The target is a toxin from Alphaproteobacteria.

Target sequence: MSSGDAGPYRLAPRALDDLDDIWRFSAETWSIEQADRYIDELERVFEMIAAMPTLARERSEFTPPVRIHVHESHLIIYTIAAGYIAILRLLGGRQDWVSVLKAADL

Starting minibinder: MSKEEKEELEELFVKAAESAAEQFEKEIEEARKAGDKELERILEKQATKSMKNILELAREYGFPKLAEVYEEWREKRKAKR

Co-folded model of the target and the binder:
Amino acid sequence: MSSGDAGPYRLAPRALDDLDDIWRFSAETWSIEQADRYIDELERVFEMIAAMPTLARERSEFTPPVRIHVHESHLIIYTIAAGYIAILRLLGGRQDWVSVLKAADL
Amino acid sequence: MSKEEKEELEELFVKAAESAAEQFEKEIEEARKAGDKELERILEKQATKSMKNILELAREYGFPKLAEVYEEWREKRKAKR
């Protein structure tokens, strides 16, 4: 069980935009039903990450340091905040995500 | 939670834990090859703490396959000493 405002994870504005892009791509490529299912799946991954937040090591080569979890074709970029995980970005595995993260001031 | 949903969730936890265990070992070995004994020790301690948390979660959720990931990782660590 989780409450909406006090849930174990929160998506930053850029991550919300990333999630919308993922939904749109999936809906256009497959179907609205498939897109909805994948978003539901990602939200369960966020819950799993929140249950095991230190499983991915902190990557200090980025500023600020971030943790990265790979799910299917996406990288979930997050940090551990007080009482929740902050999901900063959802990037495609075929993107040049290293360059994106090095350029970002997250 | 249905039996099928629990199995799917367990698989999600197992895949994440297996990937993490593999990454921990790569990083520890890289520190070892670099001769950085202080970093190697820090990484081993962090990996051990993380994997023990996995065992606690496996018990809490009733995920025996997740507990097996911990045991397999621990046995591999013993073999490398």
């Amino acid at each position: 069980m989780s409450s909406g405002d006090a849930g174990p994870y929160r998506l930053a504005p850029r991550a919300l935009d990333d999630l919308d892009d993922i939904w749109r791509f999936s809906a256009e490529t497959w179907s609205i039903e498939q897109a909805d299912r994948y978003i539901d799946e990602l939200e369960r991954v966020f819950e799993m990450i929140a249950a095991m937040p230190t499983l991915a090591r902190e990557r200090s080569e980025f500023t600020p340091p971030v943790r990265i979890h790979v799910h299917e074709s996406h990288l979930i970029i997050y940090t551990i905040a007080a009482g929740y995980i902050a999901i900063l970005r959802l990037l495609g595995g075929r993107q040049d995500w290293v360059s994106v993260l090095k350029a970002a001031d997250l | 939670m249905s039996k099928e949903e629990k199995e799917e969730l367990e698989e999600l936890f197992v895949k994440a834990a297996e990937s993490a265990a593999e990454q921990f070992e790569k990083e520890i070995e890289e520190a070892r090859k670099a001769g950085d004994k202080e970093l190697e020790r820090i990484l081993e301690k962090q990996a051990t703490k993380s994997m023990k948390n996995i065992l606690e979660l496996a018990r809490e959720y009733g995920f025996p396959k997740l507990a097996e990931v911990y045991e397999e990782w621990r046995e591999k660590r013993k073999a490398k000493r």

Every structure and every effect on binding described here is a computed prediction, not a measurement.

The first candidate is L12Y+A16I, in the binder's first helix, where L12 rests against target V45 and M48, and A16 against M48. The pair is predicted to bind more weakly than the starting design, which remains the running best. The calculation cannot place this binder reliably. Two larger side chains may crowd M48, though their effects cannot be separated.

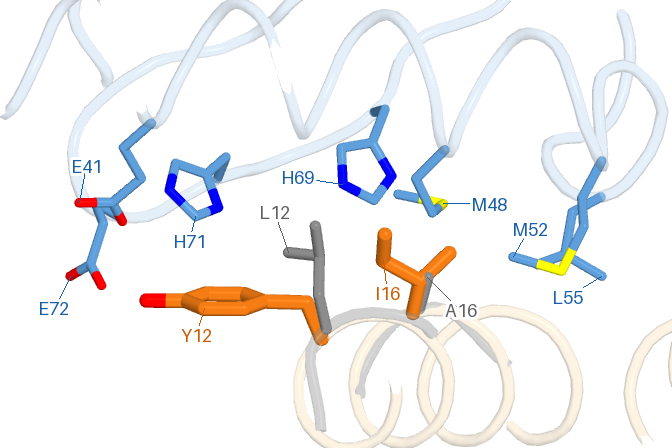
L12Y+A16I laid onto the earlier pose near target M48, M52 and L55, with old side chains in gray, new ones in orange and target residues in blue. Dashes in these pictures mark polar contacts in a single prediction; a bond that most other predictions lack is treated as absent in the text.

F13Y adds a hydroxyl to a binder ring that lies against target M48, A51 and M52. The calculation strongly favors it, and it becomes the running best. Y13 keeps the same partners, while binder L57 gains contact with A51. The hydroxyl may suit a partly exposed edge of this nonpolar patch, but the contacts do not explain so large a gain.

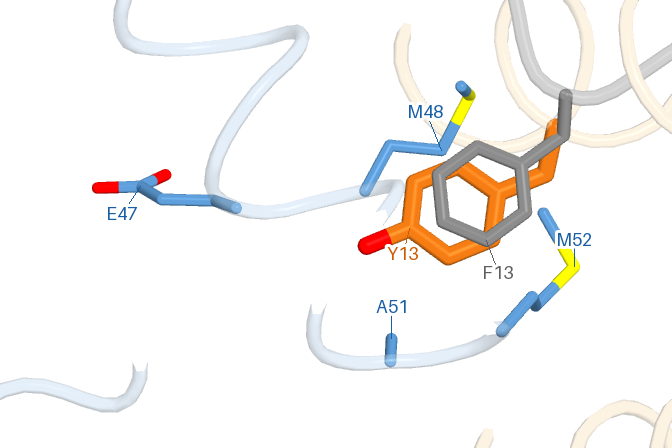
F13Y beside target E47, M48, A51 and M52.

A20L enlarges a first-helix residue whose methyl group touches target L55. This candidate is a far poorer predicted binder and is dropped. No dependable binding arrangement emerges, probably because the helix lies too close to L55 to make room for leucine.

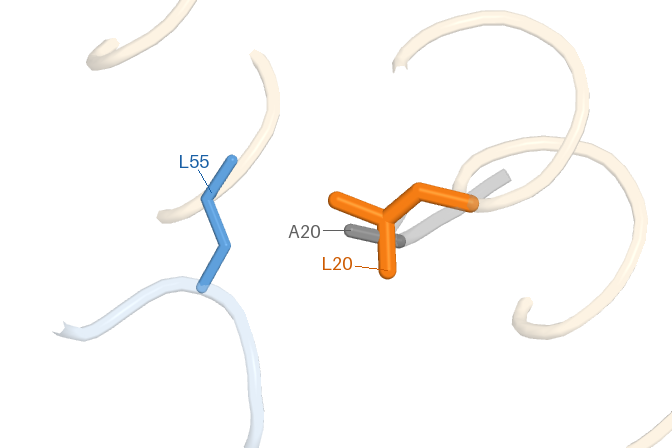
A20L beside target L55.

Binder E27 lies along target R57 and forms a salt bridge with it, and E27L makes this side chain nonpolar. The replacement is strongly disfavored by the calculation. The binder's placement becomes uncertain, which suggests that nonpolar contact with the arginine cannot substitute for pairing with its charge.

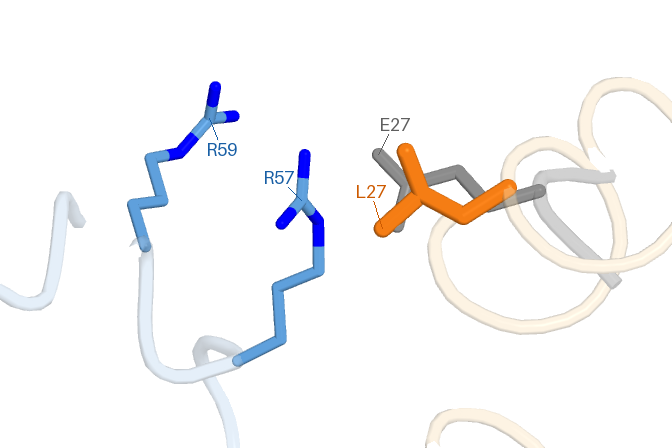
E27L laid onto the earlier pose, with target R57 and R59.

E72Y changes a residue in the binder's third helix that has no consistent contact with the target. It is predicted to bind more tightly and joins F13Y in the running best. Y72 makes no lasting contact either, although binder L43 now meets target R57. The effect is presumably indirect, and its cause is unclear.

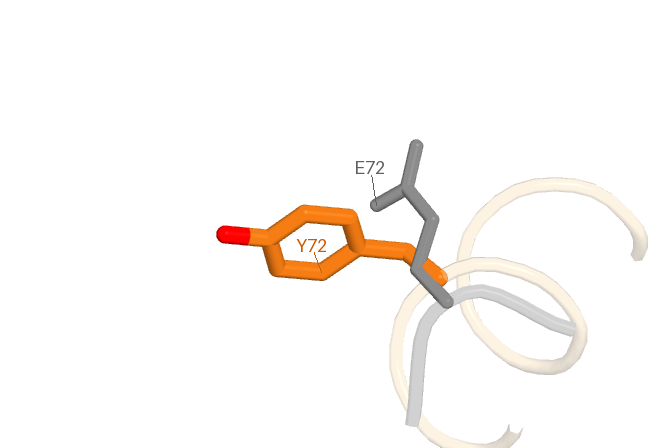
E72Y on the binder, with no target residue near enough to draw.

Y13E puts a carboxylate in place of the binder ring that covers target M48, A51 and M52. Predicted binding is much weaker, so Y13 stays. The candidate finds no reliable position on the target. A likely reason is that glutamate gives up the ring's broad surface and pays to shed water against nonpolar neighbors.

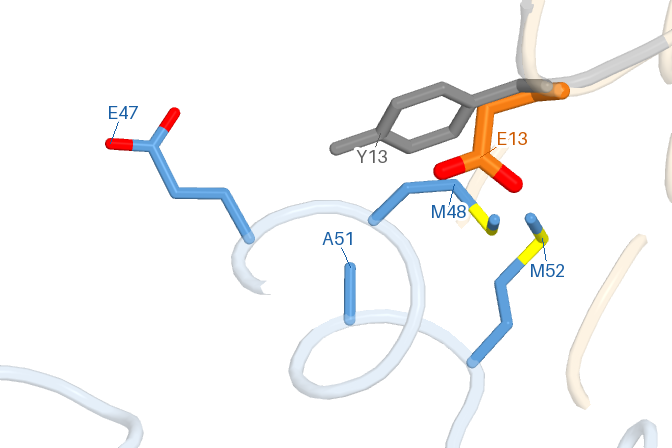
Y13E laid onto the earlier pose, with target E47, M48, A51 and M52.

Y13F+N53G removes the hydroxyl from that same ring and the side chain from binder N53, which only grazes target T54 from the second helix. The calculation strongly disfavors the pair and leaves its placement unresolved. The earlier comparison of phenylalanine with tyrosine suggests that Y13F contributes, and glycine may also loosen the helix.

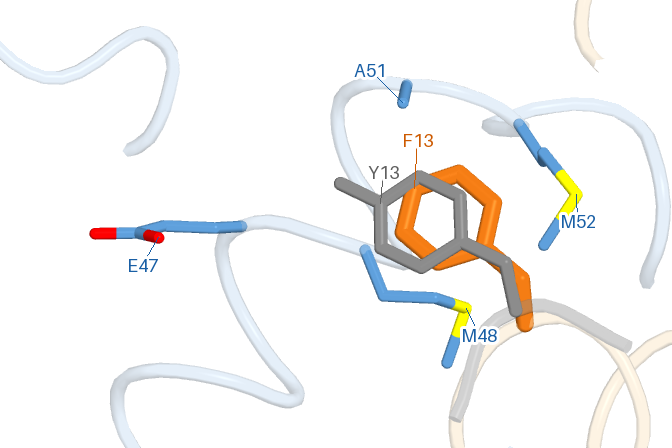
Y13F, from Y13F+N53G, beside target E47, M48, A51 and M52.

With Y13W, a larger ring takes over the binder tyrosine's place against target M48, A51 and M52. The result is a much poorer predicted binder than the running best. W13 reaches the same residues, but binder L12 loses M48, and binder F24 and L43 lose target R57. The extra bulk may shift the whole binder, a reminder to look beyond the replaced residue.

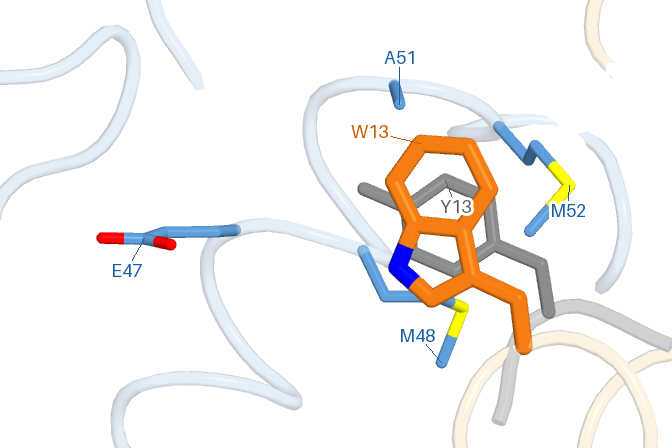
Y13W beside target E47, M48, A51 and M52.

Q46S shortens a second-helix residue that leans on target R57 and hydrogen bonds to the backbone of target E58. It is predicted to bind more weakly, and Q46 is retained. Serine makes no lasting contact, apparently being too short to span the gap. Binder F24 and L43 also lose R57, while binder S50 trades its packing against target T54 for a new hydrogen bond to it.

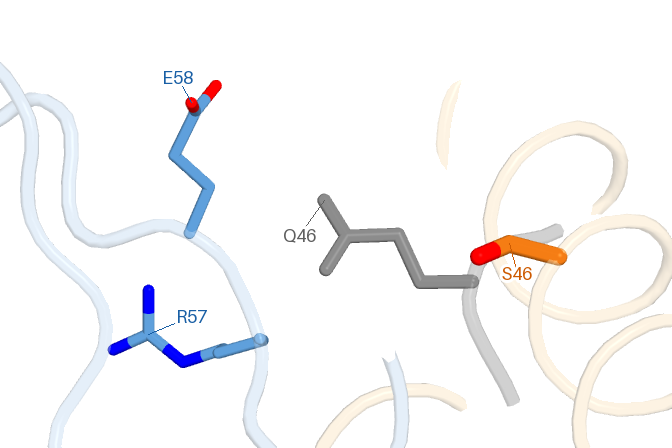
Q46S beside target R57 and E58.

Y13L+A20G trims both the binder ring over target M48, A51 and M52 and the methyl group against target L55. This combination is strongly disfavored by the calculation. It has no well-defined bound position. Leucine may cover the patch less fully, and glycine may leave a gap or weaken the helix, but neither replacement is tested alone.

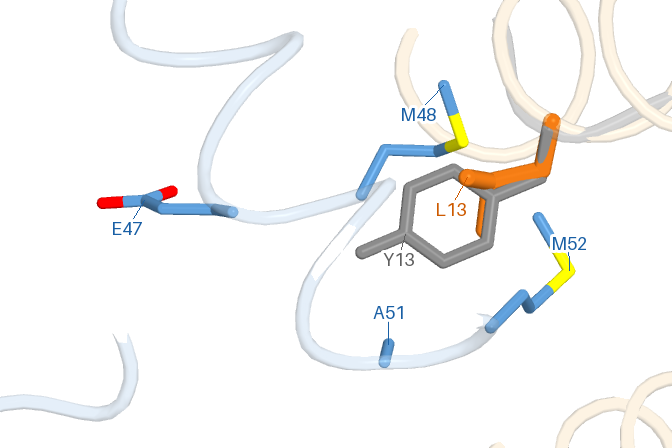
Y13L, from Y13L+A20G, laid onto the earlier pose near target E47, M48, A51 and M52.

In A16I+I54L, the binder residues replaced are A16, against target M48, and I54, against target L55. The candidate is predicted to bind far more weakly and is set aside. Its placement is uncertain, as with the earlier candidate containing A16I. Crowding at position 16 would account for both, although each carries a second replacement.

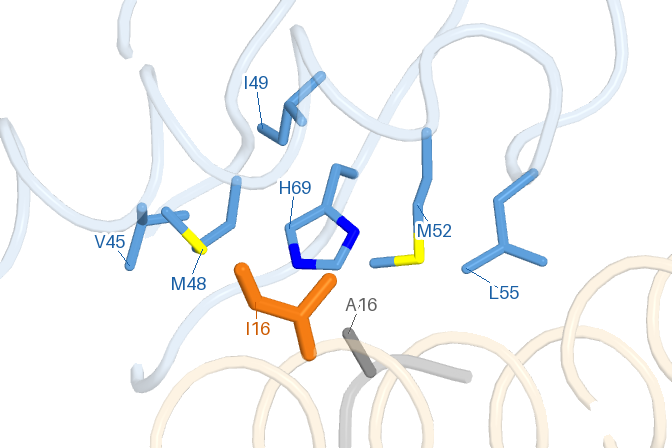
A16I, from A16I+I54L, among target V45, M48, I49, M52, L55 and H69.

E8K+S50E reverses the charge of binder E8, which has no regular target partner, and adds a charge at binder S50, which touches target T54 and hydrogen bonds to its backbone. Together they make a far poorer predicted binder. K8 stays out of contact, and E50 still touches and hydrogen bonds to T54, but no longer through the backbone. Binder L12 loses its packing against target M48, as do binder F24 and E27 against target R57. The longer glutamate may push the surfaces apart, though E8K could contribute.

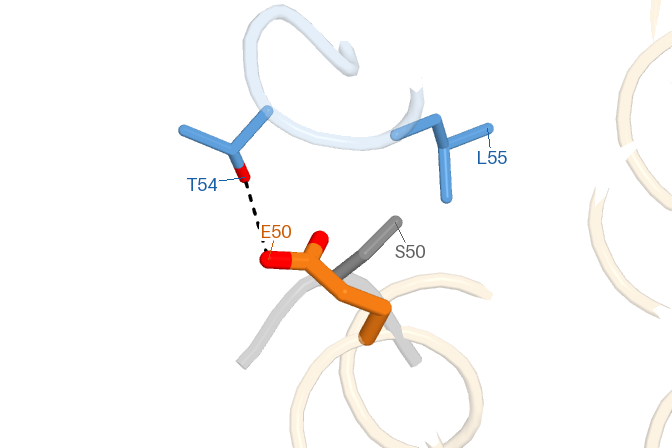
S50E, from E8K+S50E, beside target T54 and L55.

A16L+Q46K enlarges the binder alanine against target M48 and puts a positive charge where glutamine meets target R57 and the E58 backbone. The calculation strongly disfavors it. The binder adopts a different pose, with L16 against target S73, H74, L75, G93 and W97, and K46 near the like charge of target R94. Crowding at M48, repulsion from R57, or both could have displaced it.

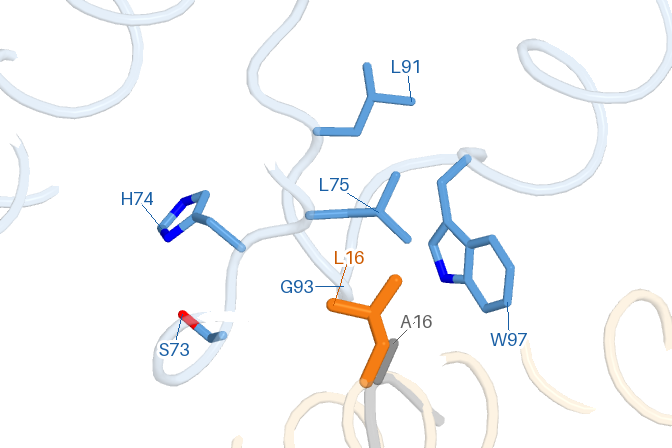
A16L, from A16L+Q46K, with the old binder laid onto the new pose near target S73, H74, L75, G93 and W97.

E27D+N53Q shortens the binder acid paired with target R57 and lengthens the amide that just brushes target T54. This candidate is predicted to bind more tightly, and both replacements enter the running best. D27 preserves the packing and salt bridge with R57. Q53 now lies against target M52, P53 and T54, hydrogen bonding to both the backbone and side chain of T54. Its added reach is a plausible explanation, but D27 may share the credit.

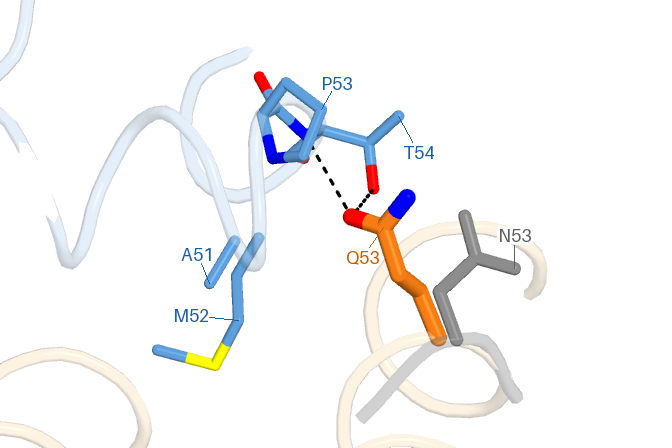
N53Q, from E27D+N53Q, beside target A51, M52, P53 and T54.

L12I moves the branch point of a binder side chain that now touches target R44 and M48. Predicted binding becomes much weaker, so leucine stays. I12 contacts target E41 and R44 but not M48, and binder K15 gains a salt bridge with target E72. Meanwhile, binder F24 and L43 lose target R57, and binder Q46 loses its hydrogen bond to target E58. Branching nearer the backbone may tilt the binder away from that loop.

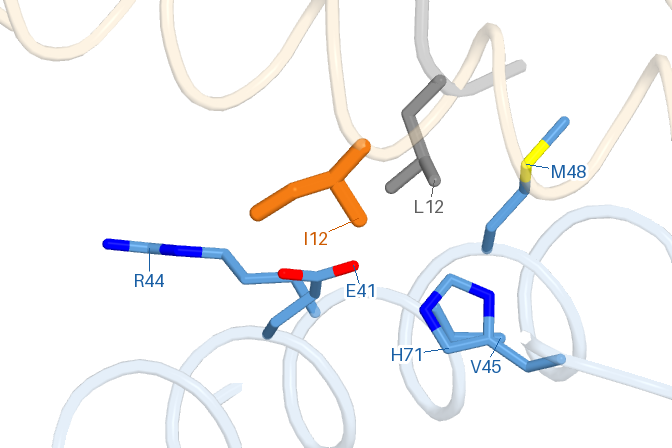
L12I among target E41, R44, V45, M48 and H71.

Q23E adds a negative charge at a first-helix position with no sustained target contact. The calculation neither favors nor disfavors it appreciably, and the running best keeps Q23. E23 also lacks a partner, so it probably faces solvent.

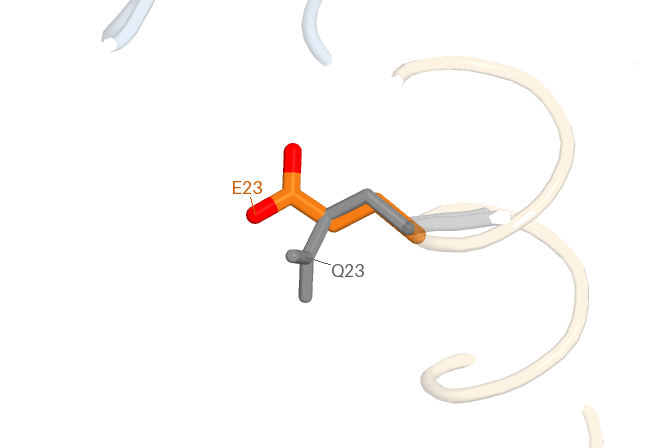
Q23E on the binder, with no target residue near enough to draw.

A16G+L39W removes the binder methyl group against target M48 and enlarges binder L39, which has no consistent target contact. The pair is predicted to bind far more weakly and is not kept. G16 only skims target M48, L55 and H69, and W39 scarcely reaches target R57. Binder L12 moves from target M48 to V45, and binder I54 gains target M52, but binder Q46 loses its hydrogen bond to target E58 and binder Q53 its packing against target T54. Glycine may let the helices settle differently, although the tryptophan could also be responsible.

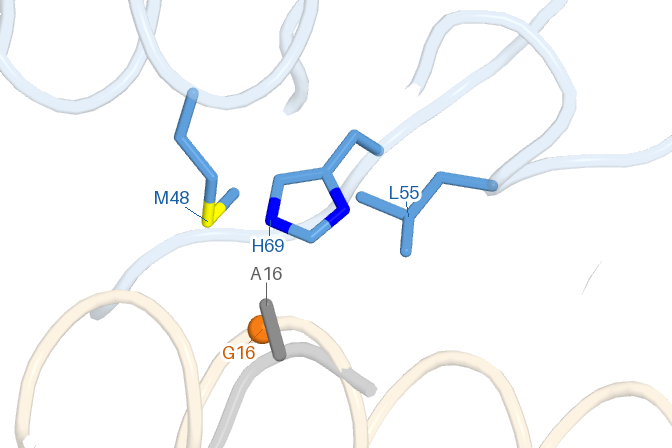
A16G, from A16G+L39W, beside target M48, L55 and H69.

The best design overall carries F13Y+E27D+N53Q+E72Y. It is a far better predicted binder than the starting design, and its interface is modelled with confidence.

Final sequence: MSKEEKEELEELYVKAAESAAEQFEKDIEEARKAGDKELERILEKQATKSMKQILELAREYGFPKLAEVYEYWREKRKAKR

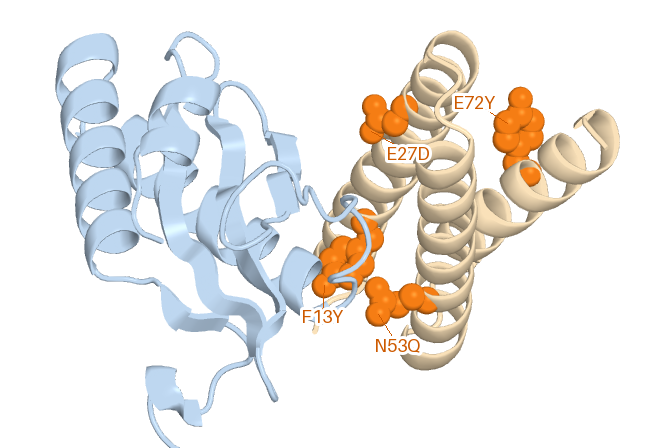
The final complex, with the target in pale blue, the binder in pale orange and the side chains of F13Y+E27D+N53Q+E72Y as orange spheres.

The predictions favor a binder whose first two helices fit closely over the target's nonpolar M48, A51, M52 and L55. Binder position 13 does best with tyrosine, ahead of phenylalanine, tryptophan and glutamate, and position 12 prefers leucine to isoleucine. Alanine suits position 20 and apparently 16, although 16 is only ever changed alongside another position. Binder I54 and L57 complete this nonpolar face.

Along the target loop from T54 to E58, the predictions favor polar side chains of suitable reach. An acid at binder position 27 pairs with target R57, which binder F24 and L43 also touch. Binder Q46 reaches the backbone of target E58, while binder S50 and Q53 hydrogen bond to target T54. Away from the interface, tyrosine at binder position 72 is favored for reasons that remain unclear.

The calculations argue against extra bulk at binder position 20, a negative charge or larger ring at 13, loss of the acid at 27, and shortening 46 to serine. With less certainty, because the evidence comes from paired replacements, they also argue against large residues at 16, lysine at 46, glutamate at 50, and glycine within the contacting helices.